# Mutating a Minibinder Against Allisonella Flavodoxin

The target is flavodoxin from Allisonella: MEKMNMSKRVAYFSCSGTTRRKAEQLAERVGADLFEIRASEPYTSADVRWWNPWSRCVKEHKDETCRPEFEALPNLSGVDEIWIGYPIWWYTHPRIIDTFFEQADLEGKTVHLFATSGGSGIEDSESQRREAFPDIHIVDGKRL

The starting design is a minibinder of 76 residues: GPTVAELVEQIRALVEEAAEKLDDEELIAYLREILRMAQDGAFGFYDPDDPESVEDVKASYREVIEYLREQIAAAQ

Predicted starting complex, target first:
């Protein structure tokens, strides 16, 4: 049954709920279970004020080695296909997505990326993910 | 997310604080960066799927852009 295929997963990071809603719609369309990438230290509204150079999101963006922690790894045993979704931050992905790619068991799986934004695309994030992880089979990226 | 008035007010307060802490070159560089991001929609702080917010977001971006252009001009 394609709608209830346990070999498919949608993983997402969301602050405002926009990415969560898109992830839910996608999971229903492809018959995947959902997994929320929950930051160990949740982002407050002040933390995502991108116009404030002293905010957490700006500090994380400027430090390319920053790896914000998340609460739990998904169990991807038996998962063949995964969609990974996030909001665009500064034309690319939030640093917590770097953490997820470094720690989650993605080798051997078909990986799709999706992003939400007010206008900018996913191309820079997709290129960075392919370059950083050449052994992960990233097949596409879509702005939803 | 923030209304037009809330966003503009937050940015006015921040520009005042930044002007106290940054020299003119740093302030101009910072203002230009946030202006570019506002123009490009390069940070997801609003919900594009909420039809009630779409026009408010566009108005907020236009008002922020105009305010930032004024501040950049004043700092030069």
């Amino acid at each position: 049954m394609e709608k209830m295929n346990m070999s498919k997963r949608v993983a997402y990071f969301s602050c405002s709920g926009t990415t969560r809603r898109k992830a839910e719609q996608l999971a229903e369309r492809v018959g995947a279970d959902l997994f929320e990438i929950r930051a160990s230290e949740p982002y407050t509204s002040a933390d995502v004020r991108w116009w404030n150079p002293w905010s957490r999101c700006v500090k994380e963006h400027k430090d390319e080695t920053c790896r914000p922690e998340f609460e739990a790894l998904p169990n991807l045993s038996g998962v063949d296909e995964i969609w990974i979704g996030y909001p665009i931050w500064w034309y690319t992905h939030p640093r917590i997505i770097d953490t997820f790619f470094e720690q989650a068991d993605l080798e051997g799986k078909t990986v799709h990326l999706f992003a939400t934004s007010g206008g900018s695309g996913i191309e820079d994030s997709e290129s960075q993910r392919r370059e950083a992880f050449p052994d992960i089979h990233i097949v596409d990226g879509k702005r939803l | 997310g923030p209304t037009v008035a809330e966003l503009v007010e937050q940015i006015r307060a921040l520009v005042e604080e930044a002007a106290e802490k940054l020299d003119d070159e740093e302030l101009i560089a910072y203002l230009r960066e946030i202006l570019r991001m506002a123009q490009d929609g390069a940070f997801g702080f609003y919900d594009p799927d909420d039809p009630e917010s779409v026009e408010d977001v566009k108005a907020s971006y236009r008002e922020v852009i105009e305010y930032l252009r004024e501040q950049i001009a004043a700092a030069q």

The site on the target consists mostly of loops. Two are rich in aromatic side chains, one carrying Trp50 and Trp51, the other Trp89, Trp90 and Tyr91. Two more stretches, Ser14 to Thr19 and Thr116 to Ser120, present small residues and backbone groups, with the positively charged Arg21 and Lys22 nearby.

The binder initially rests its first two helices against the aromatic surface, while the loop between its second and third helices runs through the site. Every structure and every effect on binding described here comes from computational prediction, not from measurement. Each mutant is made from the running best, at first the starting design, and compared with it.

## Asp40Gly

Asp40Gly is predicted to destabilize the complex. Binder Asp40 ends helix 2, where it lies against target Tyr91 and hydrogen-bonds to it, while its backbone pairs with that of target Ser120. The mutant cannot be placed reliably on the target. Glycine removes the side chain and makes the backbone more flexible, so it probably loosens the entrance to the binding loop. Asp40 stays.

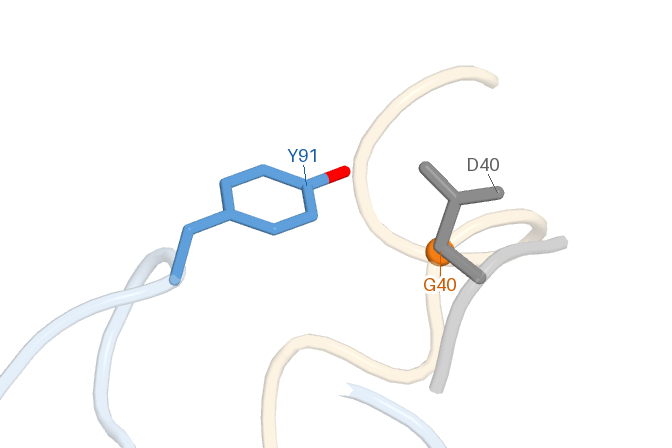
Asp40Gly is shown beside target Tyr91, with the old side chain in gray, the new residue in orange and the target in blue. In every panel, a dashed line is a polar contact in that particular model; some don't hold up in repeat predictions, and the text doesn't count them.

## Gln39Glu and Val57Arg

Gln39Glu with Val57Arg leaves predicted binding about the same. These binder positions, in helices 2 and 3, make no persistent contact with the target before or after mutation, which may explain why both tolerate a new charge. Neither change is kept.

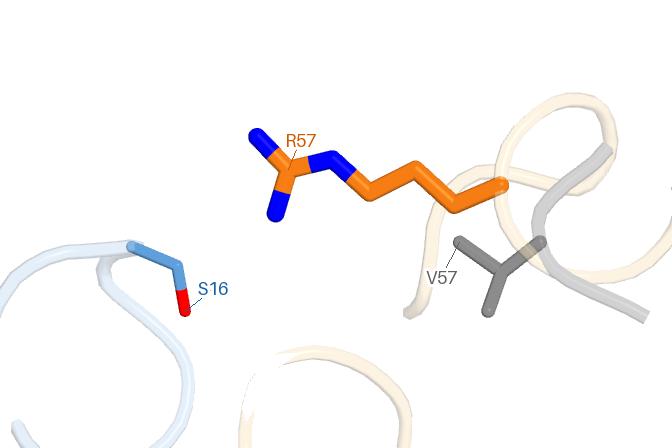
Val57Arg is shown with target Ser16, the old binder superimposed on the new pose.

## Asp40Met and Phe43Val

With Asp40Met and Phe43Val, the design is less likely to bind, by the model. Binder Phe43 reaches from the loop into a pocket of target Trp50, Cys57, Trp89 and Trp90. Valine is probably too short to fill it, and methionine cannot reproduce the aspartate's hydrogen bonding to target Tyr91. No dependable pose emerges, and either mutation could be responsible. Both are dropped.

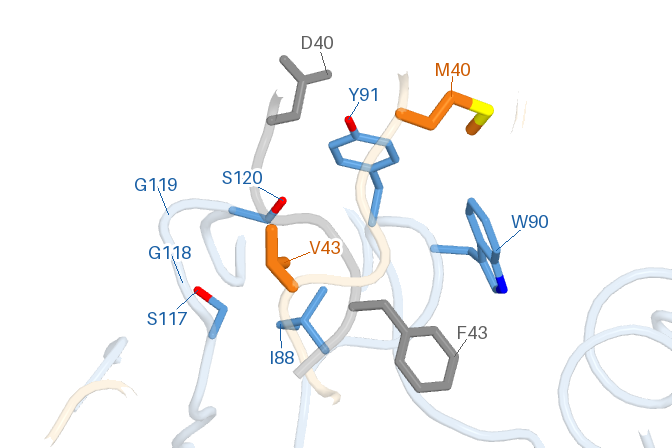
Phe43Val and Asp40Met appear with target Ile88, Trp90, Tyr91 and Ser117 to Ser120.

## Asp49Asn

Asp49Asn makes little difference to the predicted stability of the complex. Neutralizing this binder loop residue removes a salt bridge to target Lys22, while binder Phe45 gains a contact with target Ser16. Either the bridge contributes little, as is common for exposed ion pairs, or the new contact offsets it. The starting design remains the running best.

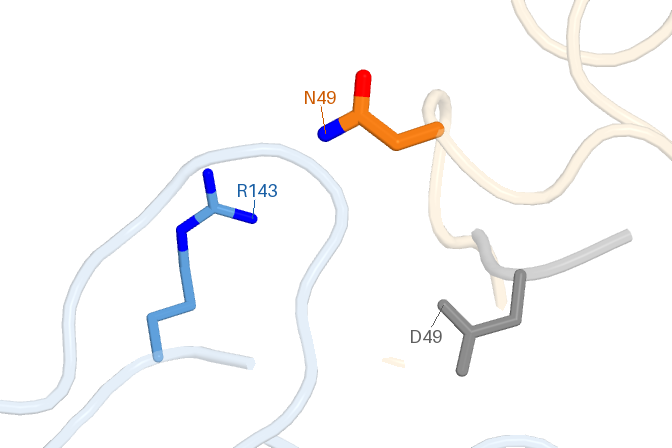
Asp49Asn is shown with target Arg143, the old binder superimposed on the new pose.

## Ala42Arg, Tyr46Gln and Pro48Lys

Together, Ala42Arg, Tyr46Gln and Pro48Lys are predicted to destabilize the complex. In the binder's loop, Ala42 makes backbone hydrogen bonds with target Trp90 and Tyr91, and Tyr46 rests on target Gly118 and bonds to its backbone. Binder Pro48 has no lasting contact. The mutant has no well-defined pose and is discarded. Arginine may crowd the close backbone pairing, although its effect cannot be separated from the others.

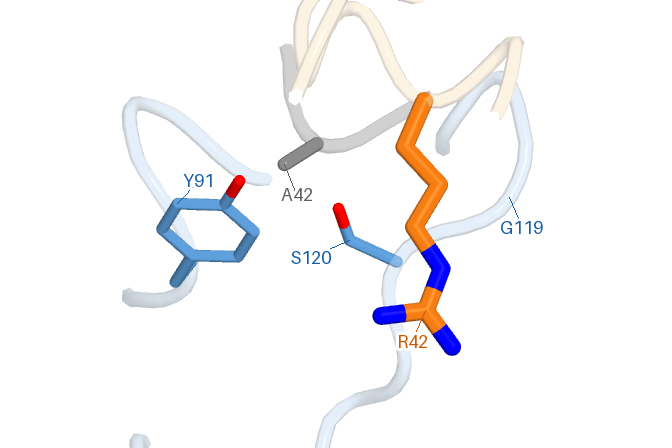
Ala42Arg appears with target Tyr91, Gly119 and Ser120.

## Glu17Lys, Gly41Leu and Asp49Gln

The model finds the mutant carrying Glu17Lys, Gly41Leu and Asp49Gln less likely to bind. Originally, binder Glu17 in helix 1 touches target Trp54, and binder Gly41 pairs with the backbone of target Gly118 and Gly119. The mutant's placement is uncertain. Since Asp49Asn gives up the salt bridge at little cost, suspicion falls on the charge reversal or on leucine's bulk where two backbones meet. None of the three is kept.

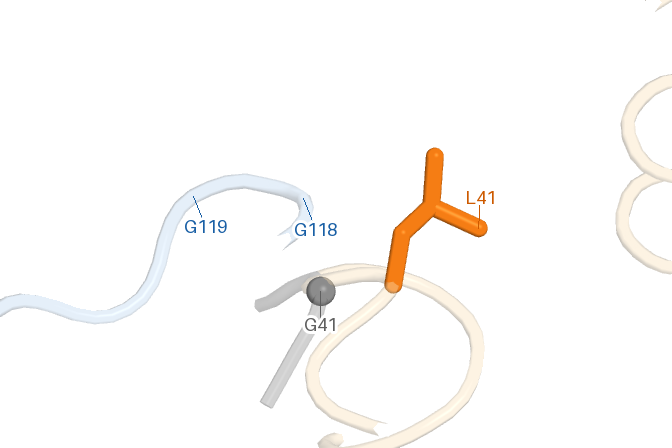
Gly41Leu is shown beside target Gly118 and Gly119.

## Asp40Gly and Phe45Asp

Combining Asp40Gly with Phe45Asp is predicted to destabilize the complex. Binder Phe45, in the loop, only grazes target Trp50, whereas binder Asp40 engages target Tyr91 and Ser120. The pair gives no reliable pose and is dropped. Because Asp40Gly is unfavorable alone, this result says little about aspartate at position 45.

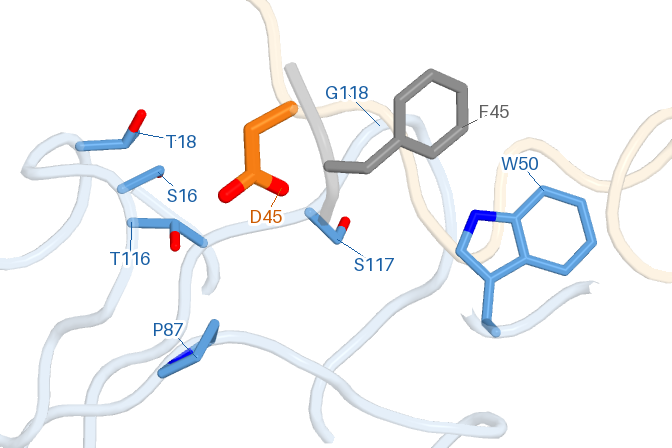
Phe45Asp, superimposed on the earlier pose, is shown with target Ser16, Thr18, Trp50, Pro87 and Thr116 to Gly118.

## Arg36Leu and Phe43Ile

Arg36Leu and Phe43Ile make binding less likely, by the model. Binder Arg36, in helix 2, leans on target Tyr91 and hydrogen-bonds to it, and leucine has no polar side-chain group to offer. Isoleucine keeps binder position 43 hydrophobic, but its branched shape may suit the tryptophan pocket less well than a flat ring. The mutant's contacts cannot be established, and the running best is unchanged.

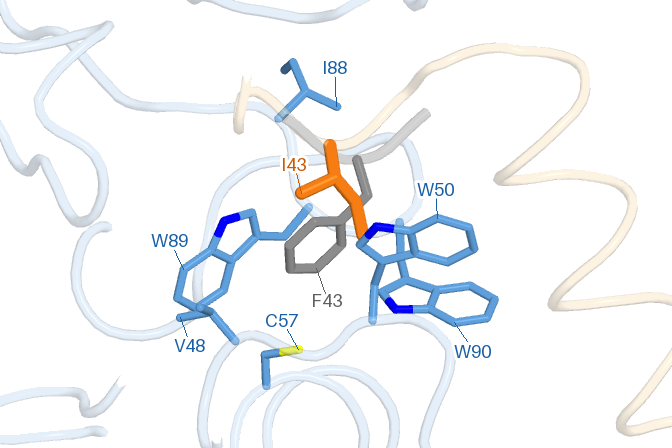
Phe43Ile is shown among target Val48, Trp50, Cys57, Ile88, Trp89 and Trp90.

## Glu33Asp, Met37Val and Ser60Asn

Together, Glu33Asp, Met37Val and Ser60Asn are predicted to stabilize the complex. In binder helix 2, Glu33 only brushes target Trp90, but the shorter Asp33 packs against it. Binder Val37 keeps methionine's contacts with target Trp50 and Trp90, and binder Ile34 now reaches Trp90 too. Position 60, in binder helix 3, has no steady contact in either form.

Shorter side chains may let helix 2 settle closer to the aromatic surface, though no single mutation can be credited. All three enter the running best.

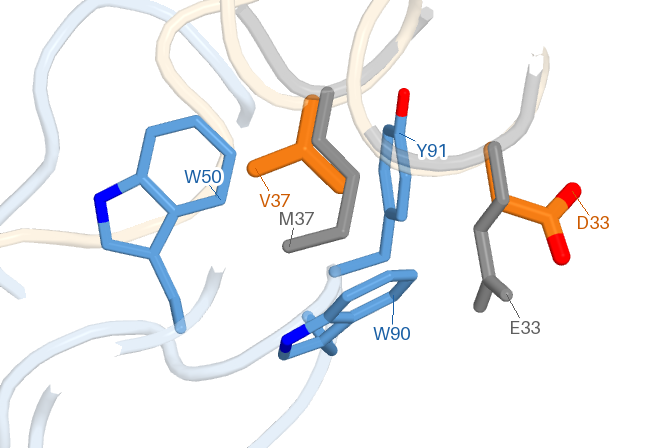
Met37Val and Glu33Asp appear with target Trp50, Trp90 and Tyr91.

## Glu17Asp and Phe43Leu

Glu17Asp with Phe43Leu is predicted to destabilize the complex greatly. In the running best, binder Glu17 touches target Trp54, and the pocket around binder Phe43 now includes target Val48. Both mutations look conservative, yet no trustworthy pose remains, and they are rejected. A plausible reading is that leucine cannot match the ring's packing among the tryptophans, although shortening Glu17 may contribute.

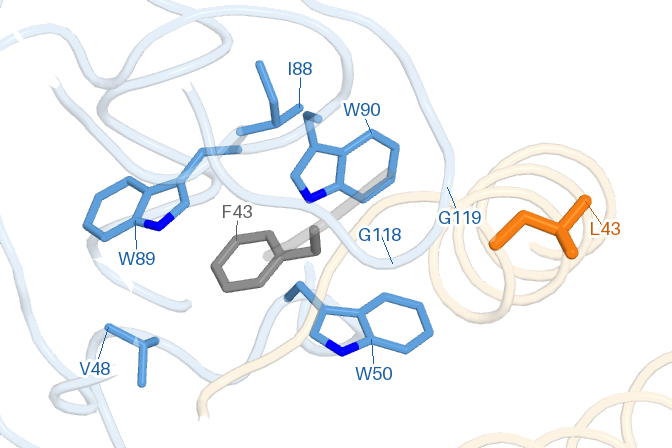
Phe43Leu, superimposed on the earlier pose, is shown with target residues including Val48, Trp50, Trp89 and Trp90.

## Tyr30Phe and Ile34Leu

By the model, Tyr30Phe and Ile34Leu leave the design less likely to bind. Both lie in binder helix 2. Phe30 still touches target Pro53 but lacks the hydroxyl that bonds to the backbone of target Trp51. Binder Leu34 keeps isoleucine's contact with target Trp51 and loses those with Trp50 and Trp90.

Elsewhere, binder Leu14 gains packing and Phe43 a backbone bond, while Phe45 loses its backbone bond to target Thr18. The losses apparently outweigh the gains, and the pair is dropped.

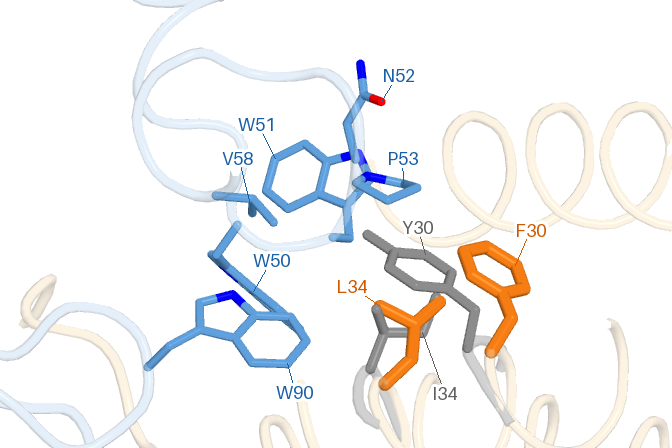
Tyr30Phe and Ile34Leu appear with target Trp50 to Pro53, Val58 and Trp90.

## Tyr30Asn and Phe45Asp

Tyr30Asn with Phe45Asp is predicted to stabilize the complex greatly. Where binder Phe45 offers only a backbone bond to target Thr18, Asp45 hydrogen-bonds to target Ser16 and Thr19 and to the backbone of Thr18 and Thr19. It also packs against target Thr18, Pro87 and Thr116. A loop lined with hydroxyls and backbone NH groups is well suited to cradle a carboxylate.

The pose shifts. Binder Asn30 has no steady contact, and helix 1 gives up packing on target Trp51 and Asn52. In exchange, binder Asp50 and Glu52 form salt bridges with target Arg21, and binder Asp47 meets target Lys22.

The Asp45 network is the likeliest source of the gain, but Tyr30Asn may help by freeing the binder to move. The earlier pairing with Asp40Gly suggests that the aspartate's value depends on the residues around it. Both mutations join the running best.

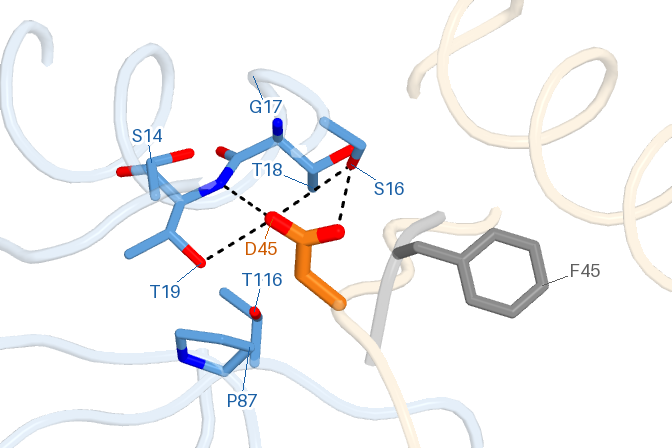
Phe45Asp is shown among target Ser14, Ser16 to Thr19, Pro87 and Thr116.

## Asn60Asp

Asn60Asp leaves the design about as likely to bind, by the model. In the shifted pose, binder Asn60 hydrogen-bonds to target Trp50 and rests against Trp51. Aspartate keeps the packing and loses the bond, suggesting that this bond adds little. Asn60 is retained.

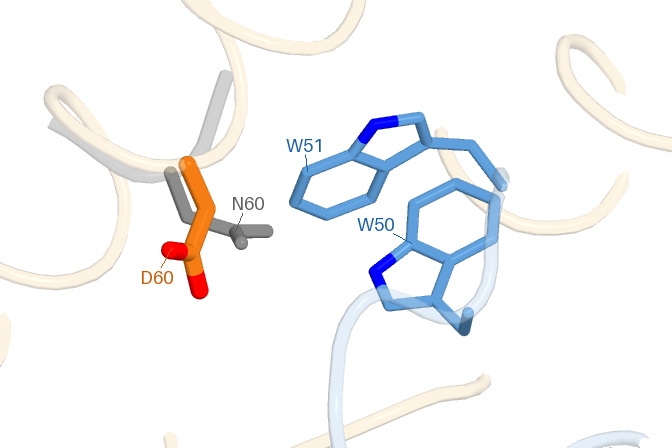
Asn60Asp appears beside target Trp50 and Trp51.

## Pro48Val

Pro48Val is predicted to stabilize the complex. Proline at this binder loop position has no persistent partner, whereas valine packs against target Gly118. New hydrogen bonds join the backbones of binder Arg36 and Gly41 to target Tyr91 and Ser120, respectively, and binder Asp45 to target Ser14. Binder Glu52 and Ser53 lose their contacts with target Arg21 and Thr18.

Besides adding a small hydrophobic contact, replacing the rigid proline may let the loop seat more closely. Valine is carried forward.

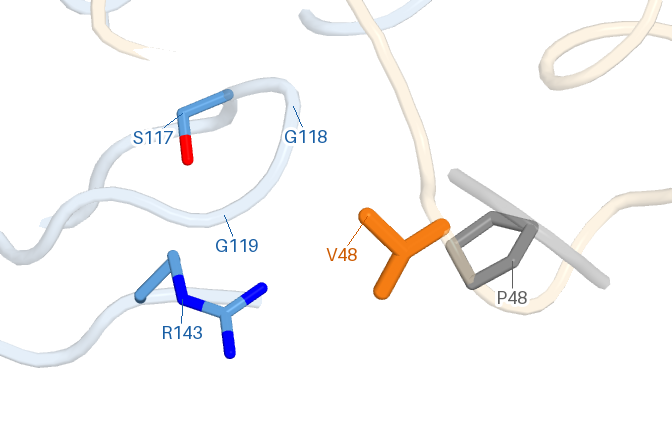
Pro48Val is shown with target Ser117, Gly118, Gly119 and Arg143.

## Ile34Gln, Arg36Lys and Asp50Glu

With Ile34Gln, Arg36Lys and Asp50Glu, the design is much less likely to bind, by the model. Binder Gln34 still lies against target Trp50 and Trp51 and adds a bond to the Trp51 backbone. Binder Lys36 keeps the backbone bond to target Tyr91, and binder Glu50 hardly reaches target Arg21, as before. Binder Tyr61 gains a contact with target Trp50, while binder Gly41 loses a bond to target Ser120.

These modest changes do not explain so large an effect, though burying a polar amide against tryptophans may be costly. The mutant is discarded.

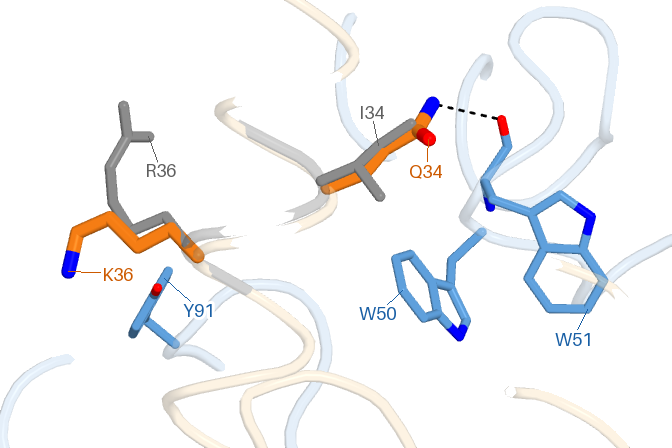
Ile34Gln and Arg36Lys appear with target Trp50, Trp51 and Tyr91.

## Phe43Leu and Val48Tyr

For Phe43Leu with Val48Tyr, the prediction is a strongly destabilized complex. The binder loses both the ring that fills the tryptophan pocket and the valine that rests on target Gly118, and it can no longer be positioned with confidence. Tyrosine may be too large here, but the result also fits the other mutants that replace Phe43. Neither mutation is kept.

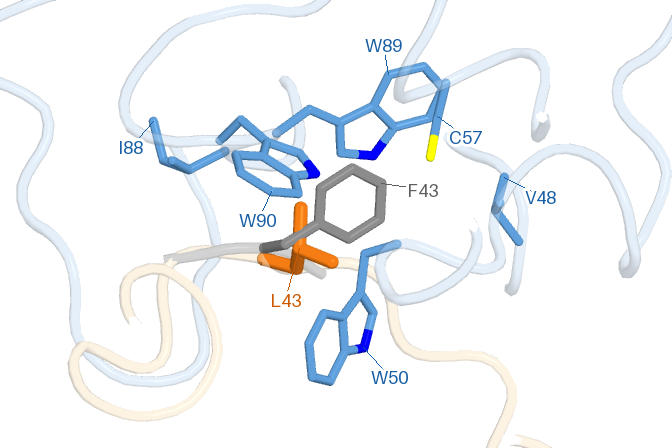
Phe43Leu is shown among target Val48, Trp50, Cys57, Ile88, Trp89 and Trp90.

## Arg36Lys, Val37Tyr and Asp50Glu

Arg36Lys, Val37Tyr and Asp50Glu make binding far less likely, by the model. Binder Tyr37 lies against target Tyr91 instead of Trp50, and binder Lys36 loses the backbone bond to that tyrosine. Binder Glu50 now bonds extensively with the target's Ser14 to Thr19 stretch, while binder Asp45 loses bonds to target Thr18 and Thr116. Binder Tyr46 stops packing on target Gly118, although helix 3 gains contacts with target Arg49 and Trp50.

The large tyrosine may displace helix 2, and the two carboxylates may compete for one site. New hydrogen bonds evidently need not repay the disruption of existing ones. The running best stands.

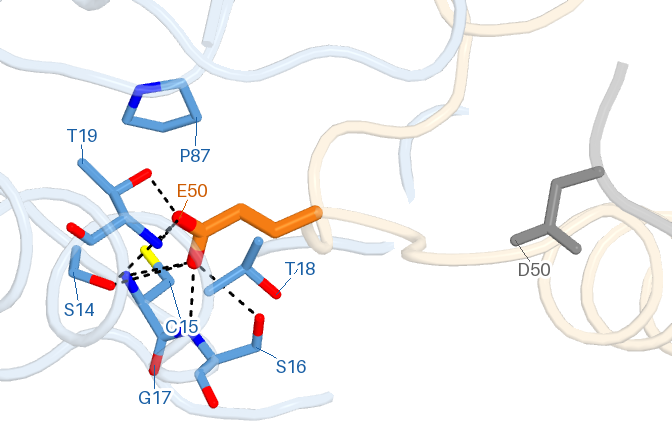
Asp50Glu is shown with target Ser14 to Thr19 and Pro87, the old binder superimposed on the new pose.

## Gly41Thr and Ala42Ile

Gly41Thr and Ala42Ile are predicted to destabilize the complex severely. Binder Gly41 pairs with the target backbone from Gly118 to Ser120, whereas threonine merely touches Gly118. Binder Ile42 packs on target Trp90 and Tyr91 but keeps the backbone bond only to Trp90. Binder Arg36 and Asp40 also lose contacts in this region, while Glu52 and Ser53 regain theirs with target Arg21 and Thr18. The β-branched side chains probably hold the two backbones apart, and both are rejected.

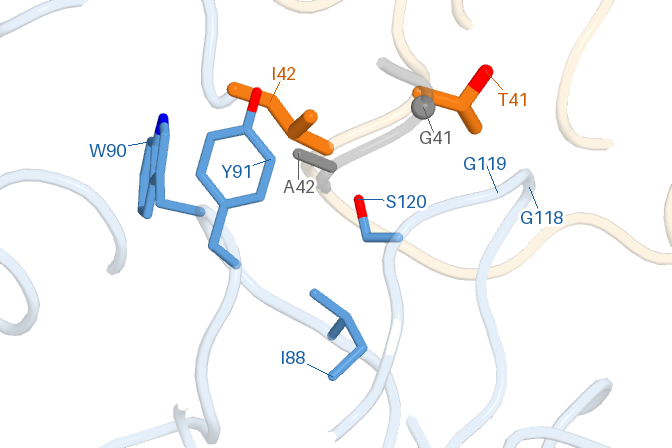
Ala42Ile and Gly41Thr appear with target Ile88, Trp90, Tyr91 and Gly118 to Ser120.

## The resulting design

The best design overall carries Tyr30Asn, Glu33Asp, Met37Val, Phe45Asp, Pro48Val and Ser60Asn. By the model, it is far more likely to bind than the starting design, and its interface is predicted with confidence.

Its sequence is: GPTVAELVEQIRALVEEAAEKLDDEELIANLRDILRVAQDGAFGDYDVDDPESVEDVKANYREVIEYLREQIAAAQ

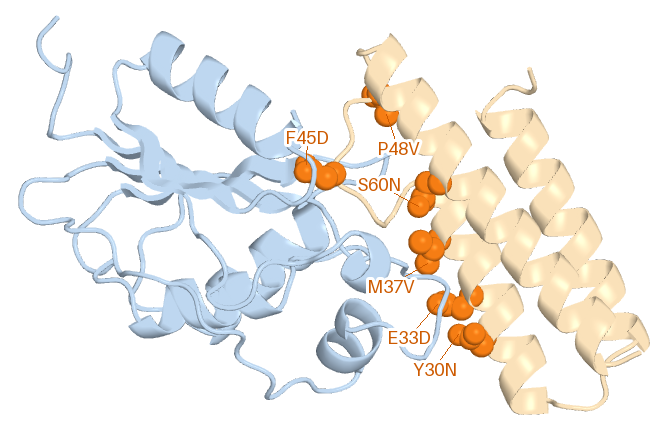
The whole final complex shows the target in pale blue and the binder in pale orange, with side chains that differ from the start as orange spheres.

## What this flavodoxin wants from a binder

The predictions favor an interface centered on binder residues 40 to 48. Asp40 holds target Tyr91, and the small Gly41 and Ala42, along with Gly44, pair backbone to backbone with the target. Binder Phe43 fills the tryptophan pocket; every aliphatic replacement fares worse, though each comes with another mutation. Binder Asp45, introduced alongside Asn30, places a carboxylate in the target's Ser14 to Thr19 stretch. Binder Asp47 pairs with target Lys22, and valine is preferred to proline at binder position 48.

Around this loop, the predictions favor compact hydrophobic side chains, binder Ile34 and Val37, against target Trp50. Binder Asn60, Glu63, Val64 and Tyr67 add a helical surface over target Trp51.

They argue against glycine at binder position 40 and, on the evidence of combined mutations, against bulk at 41 or 42, loss of the ring at 43, leucine or glutamine at 34, and tyrosine at 37. A peripheral salt bridge or hydrogen bond can be given up at little predicted cost, whereas the close fit of the central loop is the feature to preserve.